The target is an SRPBCC family protein from bacteria.

Target sequence: MKYSCNVEIEAPLKQVVALWKNEKHFAQWQDGFKSMEHLQGIPNTVGAKSRIKLNQGKREIVLIETILENNLPVEKSALYEHLHMSNTQTSRFEYIDDTHTRYISEVEYVKFNGFVPKLMSKLFPKLFKKQSQKWMNQFKVFAETSIK

Starting binder: MDFDDLSLDEQIRALRELMEFFEFFADADEDGTFEFDDEDKEEYNEAFRLQVELFRKLYRRYGDENPELRELLADLIASLNERELEIFYEVFGQ

Here is the predicted structure of the unmutated complex.
């Protein structure tokens, strides 16, 4: 399963990326974000691993992030591994003009661990995309509010 | 389909996981996390029909002898809204 989302942000690219990459802000736009703990490697370099914890509904979700590529301010890619499934995500930032940035996310689910996650990925592909788009829209609001 | 290849314990665990996924989507709809259009509602209803079919299959085979499965079915029914109850009785009675 694979999808792409985008949003246009009324803010300069450098400032957008600075807010996006700052862990202190994750809770402002990522629903349920609890913590990010560096585990190994040089932070934000290829192969670096971090543990991310999120609350979603009644559950704590634990992810292991592995950096696949970091070419910010242009793009960053990571692998996210969860008990039930794993996905890659590439975040890209495109210059539109001095006050507008396009934020693009490309997500690919590469592994499903068990019957239920595999089934849900086939039955609800649009809802996975809608969740990703929601977080991107929330980042837009956060960034436009913070930079102005 | 991989469901029939699972052990009974694995099948019961799969049904619990399905209930949790549907509960997550219901909570997300209530708080506005998702905007369900007509196509999304159809996808949801089709997936819910499949959930009921899996419960029916397991209950018919093991329900008389498995208290955990009976309790799980009761928990499912207690969690359903009016639309889901309509689908449940339509499908489970087949």
């Amino acid at each position: 399963m694979k999808y792409s989302c985008n949003v246009e942000i009324e803010a300069p690219l450098k400032q957008v990326v600075a807010l996006w990459k700052n862990e202190k802000h994750f809770a402002q736009w990522q629903d349920g974000f609890k913590s990010m703990e560096h585990l190994q490697g040089i932070p934000n370099t290829v192969g670096a691993k971090s543990r991310i914890k999120l609350n979603q509904g009644k559950r704590e979700i634990v992810l292991i992030e592995t950096i696949l590529e970091n070419n910010l301010p242009v793009e960053k890619s990571a692998l996210y591994e969860h008990l039930h499934m794993s996905n890659t995500q590439t975040s890209r930032f495109e210059y539109i003009d001095d006050t507008h940035t396009r934020y693009i996310s490309e997500v690919e689910y590469v592994k499903f661990n068990g019957f239920v996650p595999k089934l849900m990925s086939k039955l609800f592909p649009k809802l996975f995309k809608k969740q990703s788009q929601k977080w991107m829209n929330q980042f837009k609001v956060f960034a436009e509010t913070s930079i102005k | 389909m991989d469901f029939d290849d699972l052990s009974l314990d694995e099948q019961i665990r799969a049904l619990r996981e399905l209930m949790e996924f549907f509960e997550f989507f219901a909570d997300a709809d209530e708080d506005g996390t998702f905007e369900f259009d007509d196509e999304d509602k159809e996808e949801y209803n089709e997936a819910f029909r499949l959930q009921v079919e899996l419960f029916r299959k397991l209950y018919r085979r093991y329900g008389d002898e498995n208290p955990e499965l009976r309790e799980l079915l009761a928990d499912l029914i207690a969690s359903l809204n009016e639309r889901e109850l309509e689908i449940f009785y339509e499908v489970f009675g087949q």

All structures and binding effects described here were inferred by computation, not observed in experiments.

## Round 1: Glu17Gln

Glu17, in the binder's first helix, rested against target Val116. With Glu17Gln, predicted engagement with the target remained steady. The glutamine could not be placed reliably, but the charge seemed dispensable. The starting design remained the current lead.

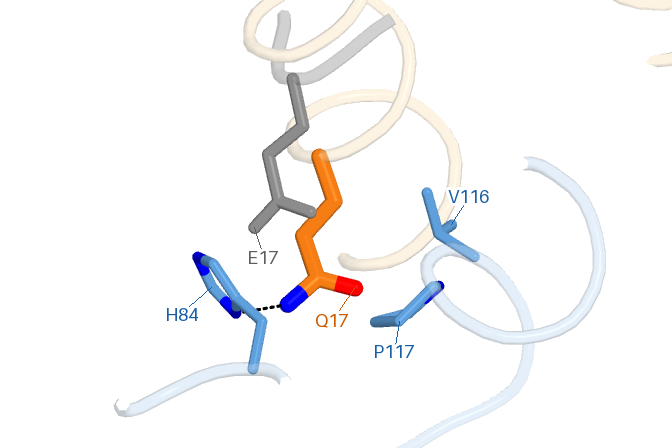
Glu17Gln near target His84, Val116 and Pro117, with the old side chain gray, the new one orange and target residues blue. The close-ups each come from a single predicted structure, whose polar contacts are dashed; the discussion ignores those that don't recur across predictions.

## Round 2: Ala14Gln

Ala14, also in the binder's first helix, only grazed target Phe115 and Val116. The Ala14Gln variant's computed affinity stayed about level with the current lead. Glutamine reached Phe115, and binder Asp40 met target Leu127, but this extra contact brought no evident benefit.

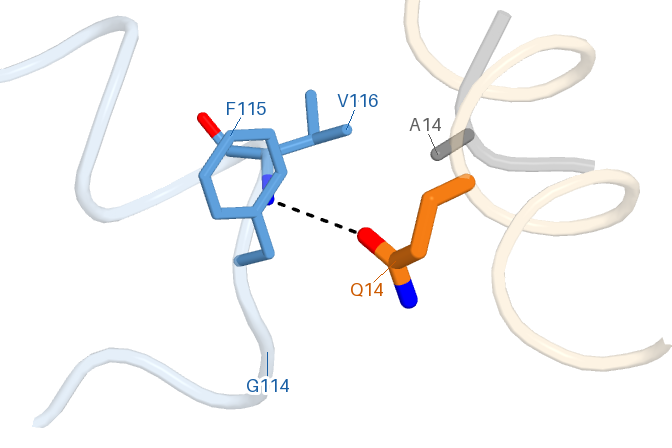
Ala14Gln beside target Gly114, Phe115 and Val116.

## Round 3: Ala14Glu

The same alanine, at the fringe of target Phe115 and Val116, next became an acid. When Ala14Glu was introduced, the modelled complex was essentially no tighter or weaker. The glutamate's position was uncertain, and with neither longer polar residue helping, alanine stayed.

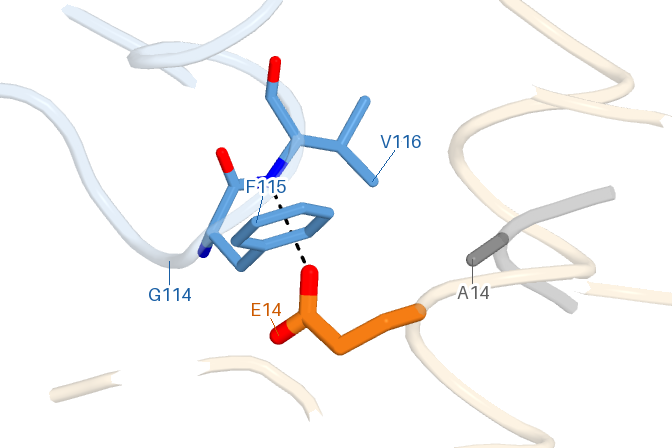
Ala14Glu beside target Gly114, Phe115 and Val116.

## Round 4: Glu20Asp

Binder Glu20 lay against target Arg59. Per the model, Glu20Asp probably did not alter affinity. The shorter acid had no well-defined placement, which suggested that glutamate's extra reach mattered little here.

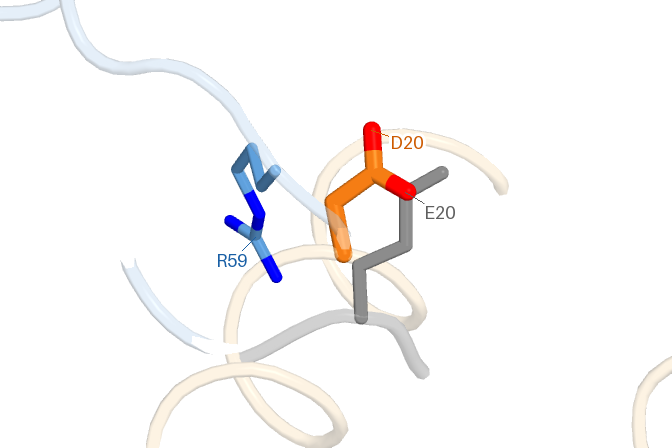
Glu20Asp near target Arg59.

## Round 5: Phe25Leu

Phe25, in the binder's first helix, packed against target Phe124 and Leu127. From what the model said, Phe25Leu likely enhanced binding, and it became the current lead. Leucine kept only the Phe124 contact, while binder Phe21 shifted from target Val116 to Phe124. The smaller side chain may have let its neighbors settle better on this hydrophobic patch.

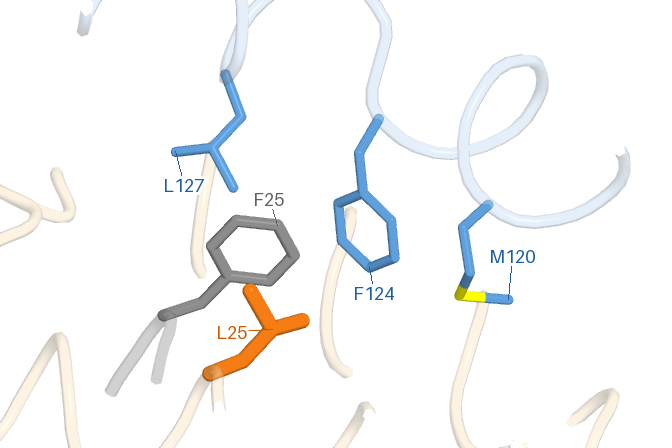
Phe25Leu with target Met120, Phe124 and Leu127.

## Round 6: Phe21Glu

One helical turn away, binder Phe21 now touched target Met120 and Phe124. The Phe21Glu variant's predicted engagement intensified greatly, making it the current lead.

Glutamate still lay against Met120 and formed a salt bridge with target Arg59. Binder Leu18, Phe22 and Thr33 also gained contacts with target Leu119, Phe124 and Gly57, respectively. Glutamate plausibly suited this boundary between nonpolar and charged surface, since its methylene groups can pack while its tip pairs with arginine.

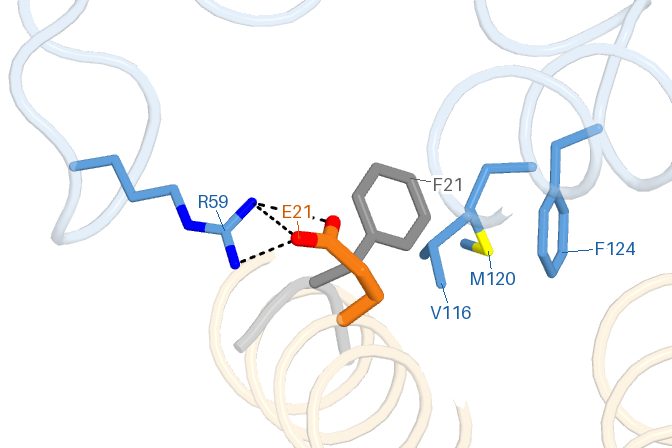
Phe21Glu with target Arg59, Val116, Met120 and Phe124.

## Round 7: Phe24Trp

Phe24, in the binder's first helix, leaned on target Gln56 and Arg59. The Phe24Trp variant's modelled affinity roughly matched that of the current lead, so it was not adopted. Tryptophan kept both contacts and added a hydrogen bond to the Gln56 backbone. Such a bond may gain little when it merely replaces one to water.

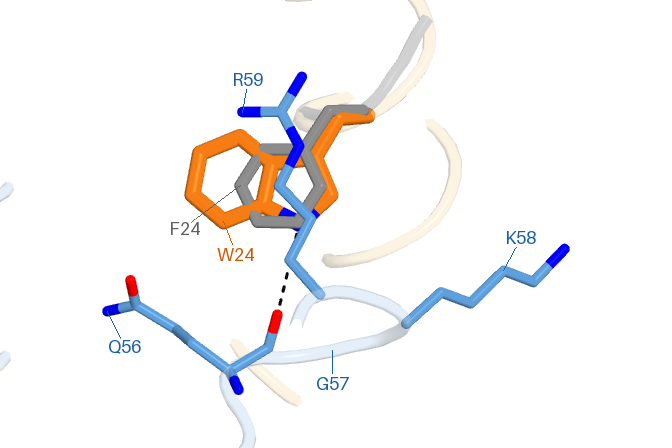
Phe24Trp beside target Gln56, Gly57, Lys58 and Arg59.

## Round 8: Phe24Trp+Asp40Lys

The same tryptophan mutation was paired with a charge reversal at Asp40, in the binder's second helix, which formed a salt bridge with target Lys130. With Phe24Trp+Asp40Lys, the predicted complex was far weaker.

Trp24 behaved as before, while Lys40 lay against Lys130 with no bridge. Because Phe24Trp alone had been neutral, the lysine was the likely cause, probably through repulsion from this lysine-rich target helix.

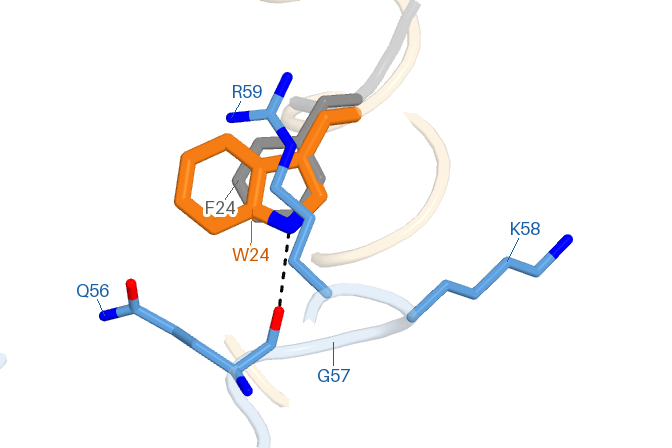
Phe24Trp, one of the paired mutations, with target Gln56 through Arg59.

## Round 9: Glu21Met

Binder Glu21 bridged to target Arg59 and touched Met120. Per the model, Glu21Met probably lowered affinity sharply. Methionine kept the Met120 contact but could not pair with Arg59, and binder Phe22 and Tyr44 both lost target Phe124. With methionine and phenylalanine each far behind glutamate, the charge appeared to be what counted.

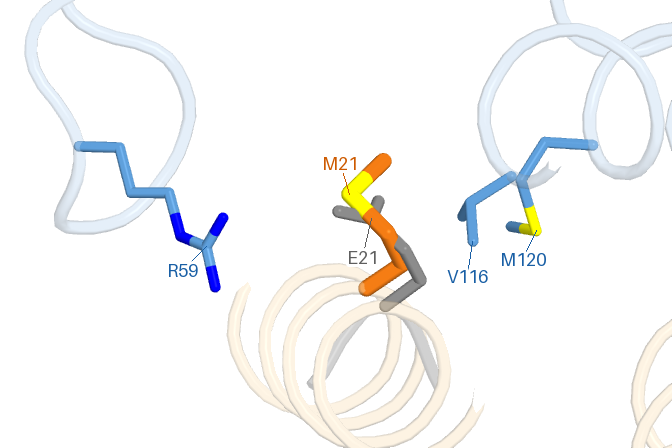
Glu21Met with target Arg59, Val116 and Met120.

## Round 10: Asp27Glu+Phe34Met

Binder Asp27 paired with target Lys58, and Phe34, in the following binder loop, touched target Gln56, Leu127 and Gln131. By the model's account, Asp27Glu+Phe34Met likely had no real effect on binding. Glu27 only brushed Lys58, and Met34 only skimmed Gln56. The contacts did not explain why these losses cost so little.

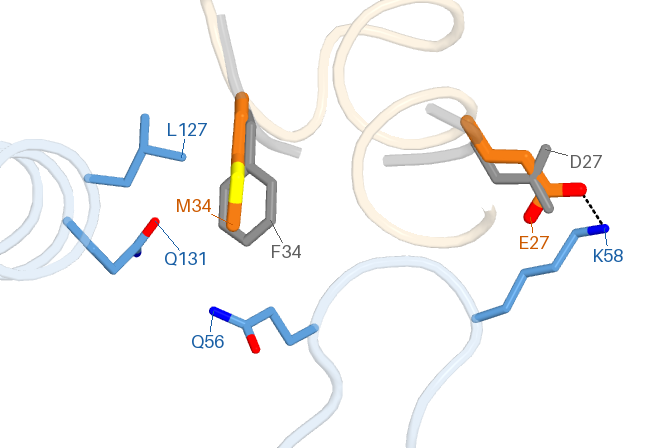
Asp27Glu+Phe34Met with target Gln56, Lys58, Leu127 and Gln131.

## Round 11: Leu18Phe

Leu18, in the binder's first helix, sat against target Val116 and Leu119. The Leu18Phe variant's computed engagement faded. The ring reached target Leu119, Met120 and Leu123 but left Val116, and binder Tyr44 lost target Phe124. Its bulk may have disturbed the surrounding fit, so that touching more did not mean packing better.

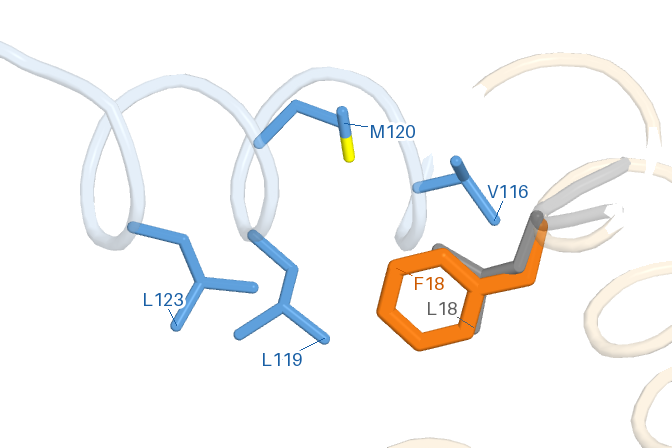
Leu18Phe among target Val116, Leu119, Met120 and Leu123.

## Round 12: Phe3Trp+Leu54Gln

Phe3, in the binder's opening loop, rested on target Phe115, while Leu54 in its second helix scarcely reached target Leu119. Predicted affinity for Phe3Trp+Leu54Gln stayed about level with the current lead. Trp3 spanned Phe115 and Leu119, and Gln54 made no lasting contact. Both mutations may have been neutral, or their effects may have cancelled.

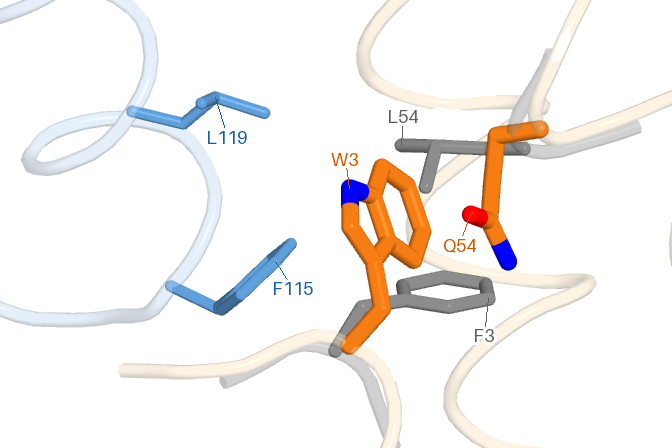
Phe3Trp+Leu54Gln near target Phe115 and Leu119.

## Round 13: Phe34Asp

Binder Phe34, lying on target Gln56, Leu127 and Gln131, was now changed alone. When Phe34Asp was introduced, the modelled complex was weaker.

Aspartate traded those contacts for a salt bridge with target Lys134. Binder Thr33 lost target Gln56 and Gly57, and binder Asp27 lost its bridge to target Lys58. Since the Met34 variant had shed packing harmlessly, the likelier problem was a charge that rearranged the binder loop.

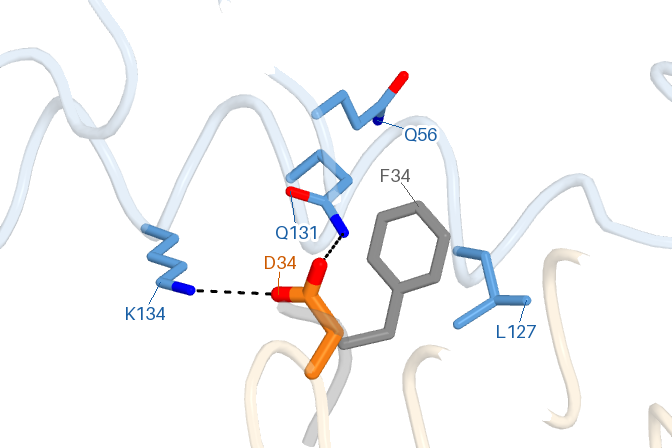
Phe34Asp with target Gln56, Leu127, Gln131 and Lys134.

## Round 14: Phe24Asp

The ring of binder Phe24 covered target Gln56 and Arg59. Per the model, Phe24Asp probably lowered affinity by a large margin. Aspartate formed a salt bridge with Arg59 but gave up Gln56, and binder Thr33 lost target Gly57. Unlike at position 21, a charge pair apparently could not replace a broad aromatic face.

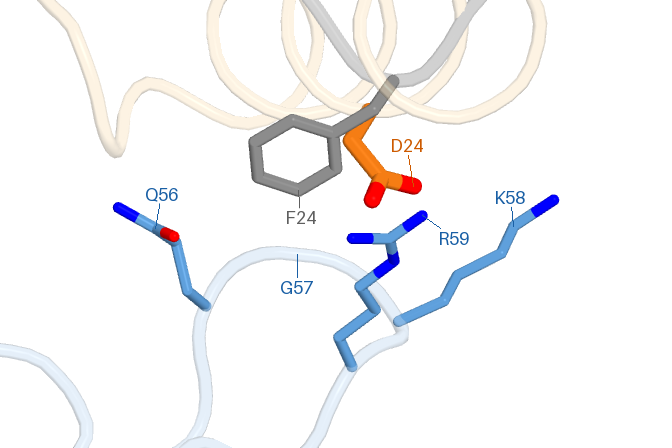
Phe24Asp beside target Gln56, Gly57, Lys58 and Arg59.

## Round 15: Phe24Lys+Thr33Phe

Binder Phe24 was changed again, along with loop residue Thr33, which touched target Gln56 and Gly57 and made a backbone hydrogen bond to target Lys134. From what the model said, Phe24Lys+Thr33Phe likely diminished binding.

Lys24 touched only target Arg59, while Phe33 kept the backbone bond and met target Asp31, Gln56 and Gln131. Binder Glu21 lost its bridge to Arg59, which paired with binder Asp27 instead. That disruption may explain the decline, though neither mutation could be singled out.

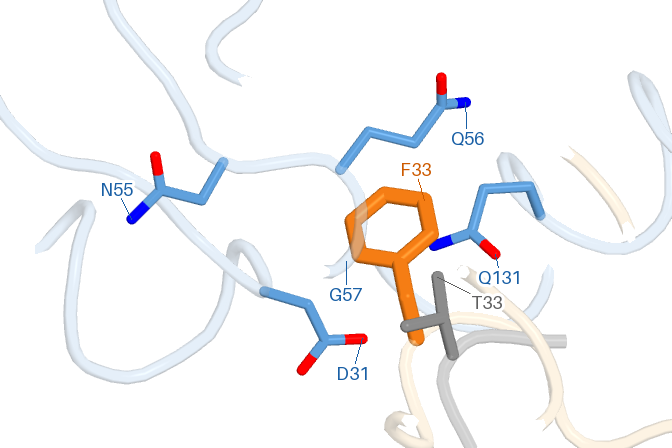
Thr33Phe with target Asp31, Asn55, Gln56, Gly57 and Gln131.

## Round 16: Phe24Trp+Asp40Leu

In the current lead, Phe24 still lay on target Gln56 and Arg59, and Asp40 still paired with target Lys130. The Phe24Trp+Asp40Leu variant's predicted engagement intensified, and both mutations were carried forward.

Trp24 again bonded to the Gln56 backbone. Leu40 nestled against target Lys126, Leu127 and Lys130, while binder Glu39 took over the Lys130 bridge. Comparison with Phe24Trp alone pointed to leucine as the source of the gain, at least alongside Trp24. Lysines have long nonpolar stems, which probably joined Leu127 in offering it a hydrophobic seat.

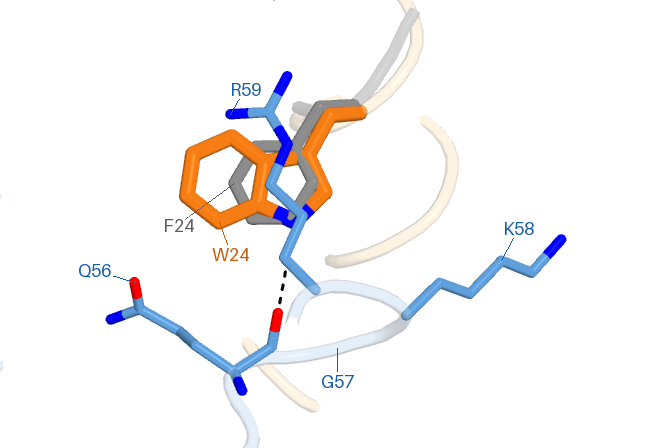
The Phe24Trp half of the pair, with target Gln56 through Arg59.

## Round 17: Phe36Trp

Binder loop residue Phe36 touched target Leu127. The Phe36Trp variant's expected affinity stayed close to that of the current lead. Tryptophan only grazed Leu127, and binder Glu35 lost a salt bridge with target Lys134. The larger ring seemed to offer nothing, and phenylalanine stayed.

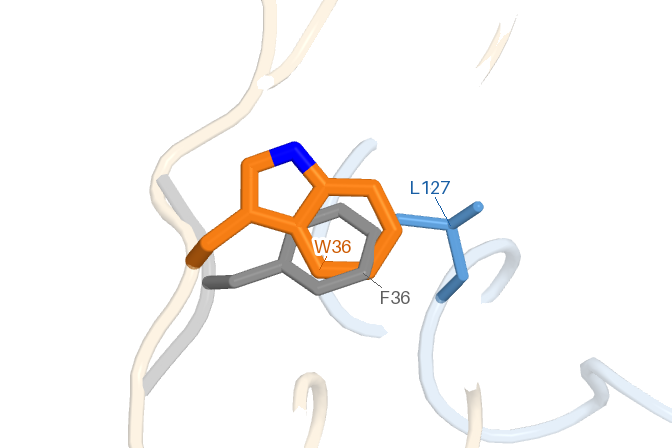
Phe36Trp beside target Leu127.

## Round 18: Leu18Phe+Leu40Asp

Binder Leu18 touched target Leu119, and binder Leu40 lay on target Lys126, Leu127 and Lys130. When Leu18Phe+Leu40Asp was introduced, the computed complex was far weaker.

Phe18 again reached target Leu119, Met120 and Leu123. Asp40 reclaimed the Lys130 bridge from binder Glu39 but gave up leucine's packing. Earlier rounds suggested that both mutations contributed, in unknown shares.

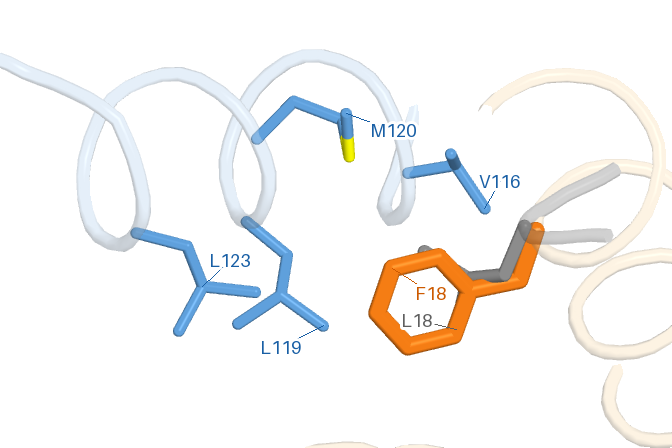
Leu18Phe with target Val116, Leu119, Met120 and Leu123.

## What the target wants from a binder

The best design came from round 16. It carried Phe21Glu+Phe24Trp+Phe25Leu+Asp40Leu and was predicted to bind far better than the start, through a confidently modelled interface.

Final binder: MDFDDLSLDEQIRALRELMEEFEWLADADEDGTFEFDDELKEEYNEAFRLQVELFRKLYRRYGDENPELRELLADLIASLNERELEIFYEVFGQ

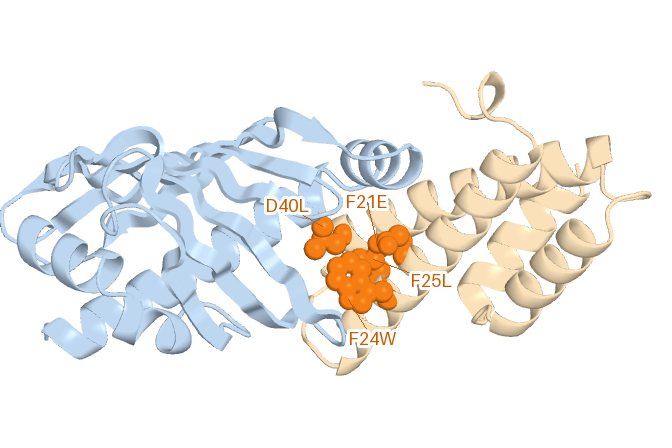
The final complex, with the target pale blue, the binder pale orange and mutated side chains as orange spheres.

The predictions favored hydrophobic cover for target Phe115, Leu119, Leu123, Phe124 and Leu127, supplied by binder residues including Phe3, Leu18, Phe22, Leu25, Phe36 and Tyr44. Leucine did better than phenylalanine at binder positions 18 and 25. Beside target Arg59, the preferred arrangement was glutamate at binder position 21 and an aromatic ring at 24. Position 40 did best with leucine, leaving nearby binder acids to pair with target Lys126 and Lys130.

The predictions argued against nonpolar residues at binder position 21, aspartate at 24 or 34, and lysine at 40, and were indifferent to the changes tried at 14, 17, 20 and 36. A new salt bridge was favored where the surrounding packing survived, and disfavored where it came at that packing's expense.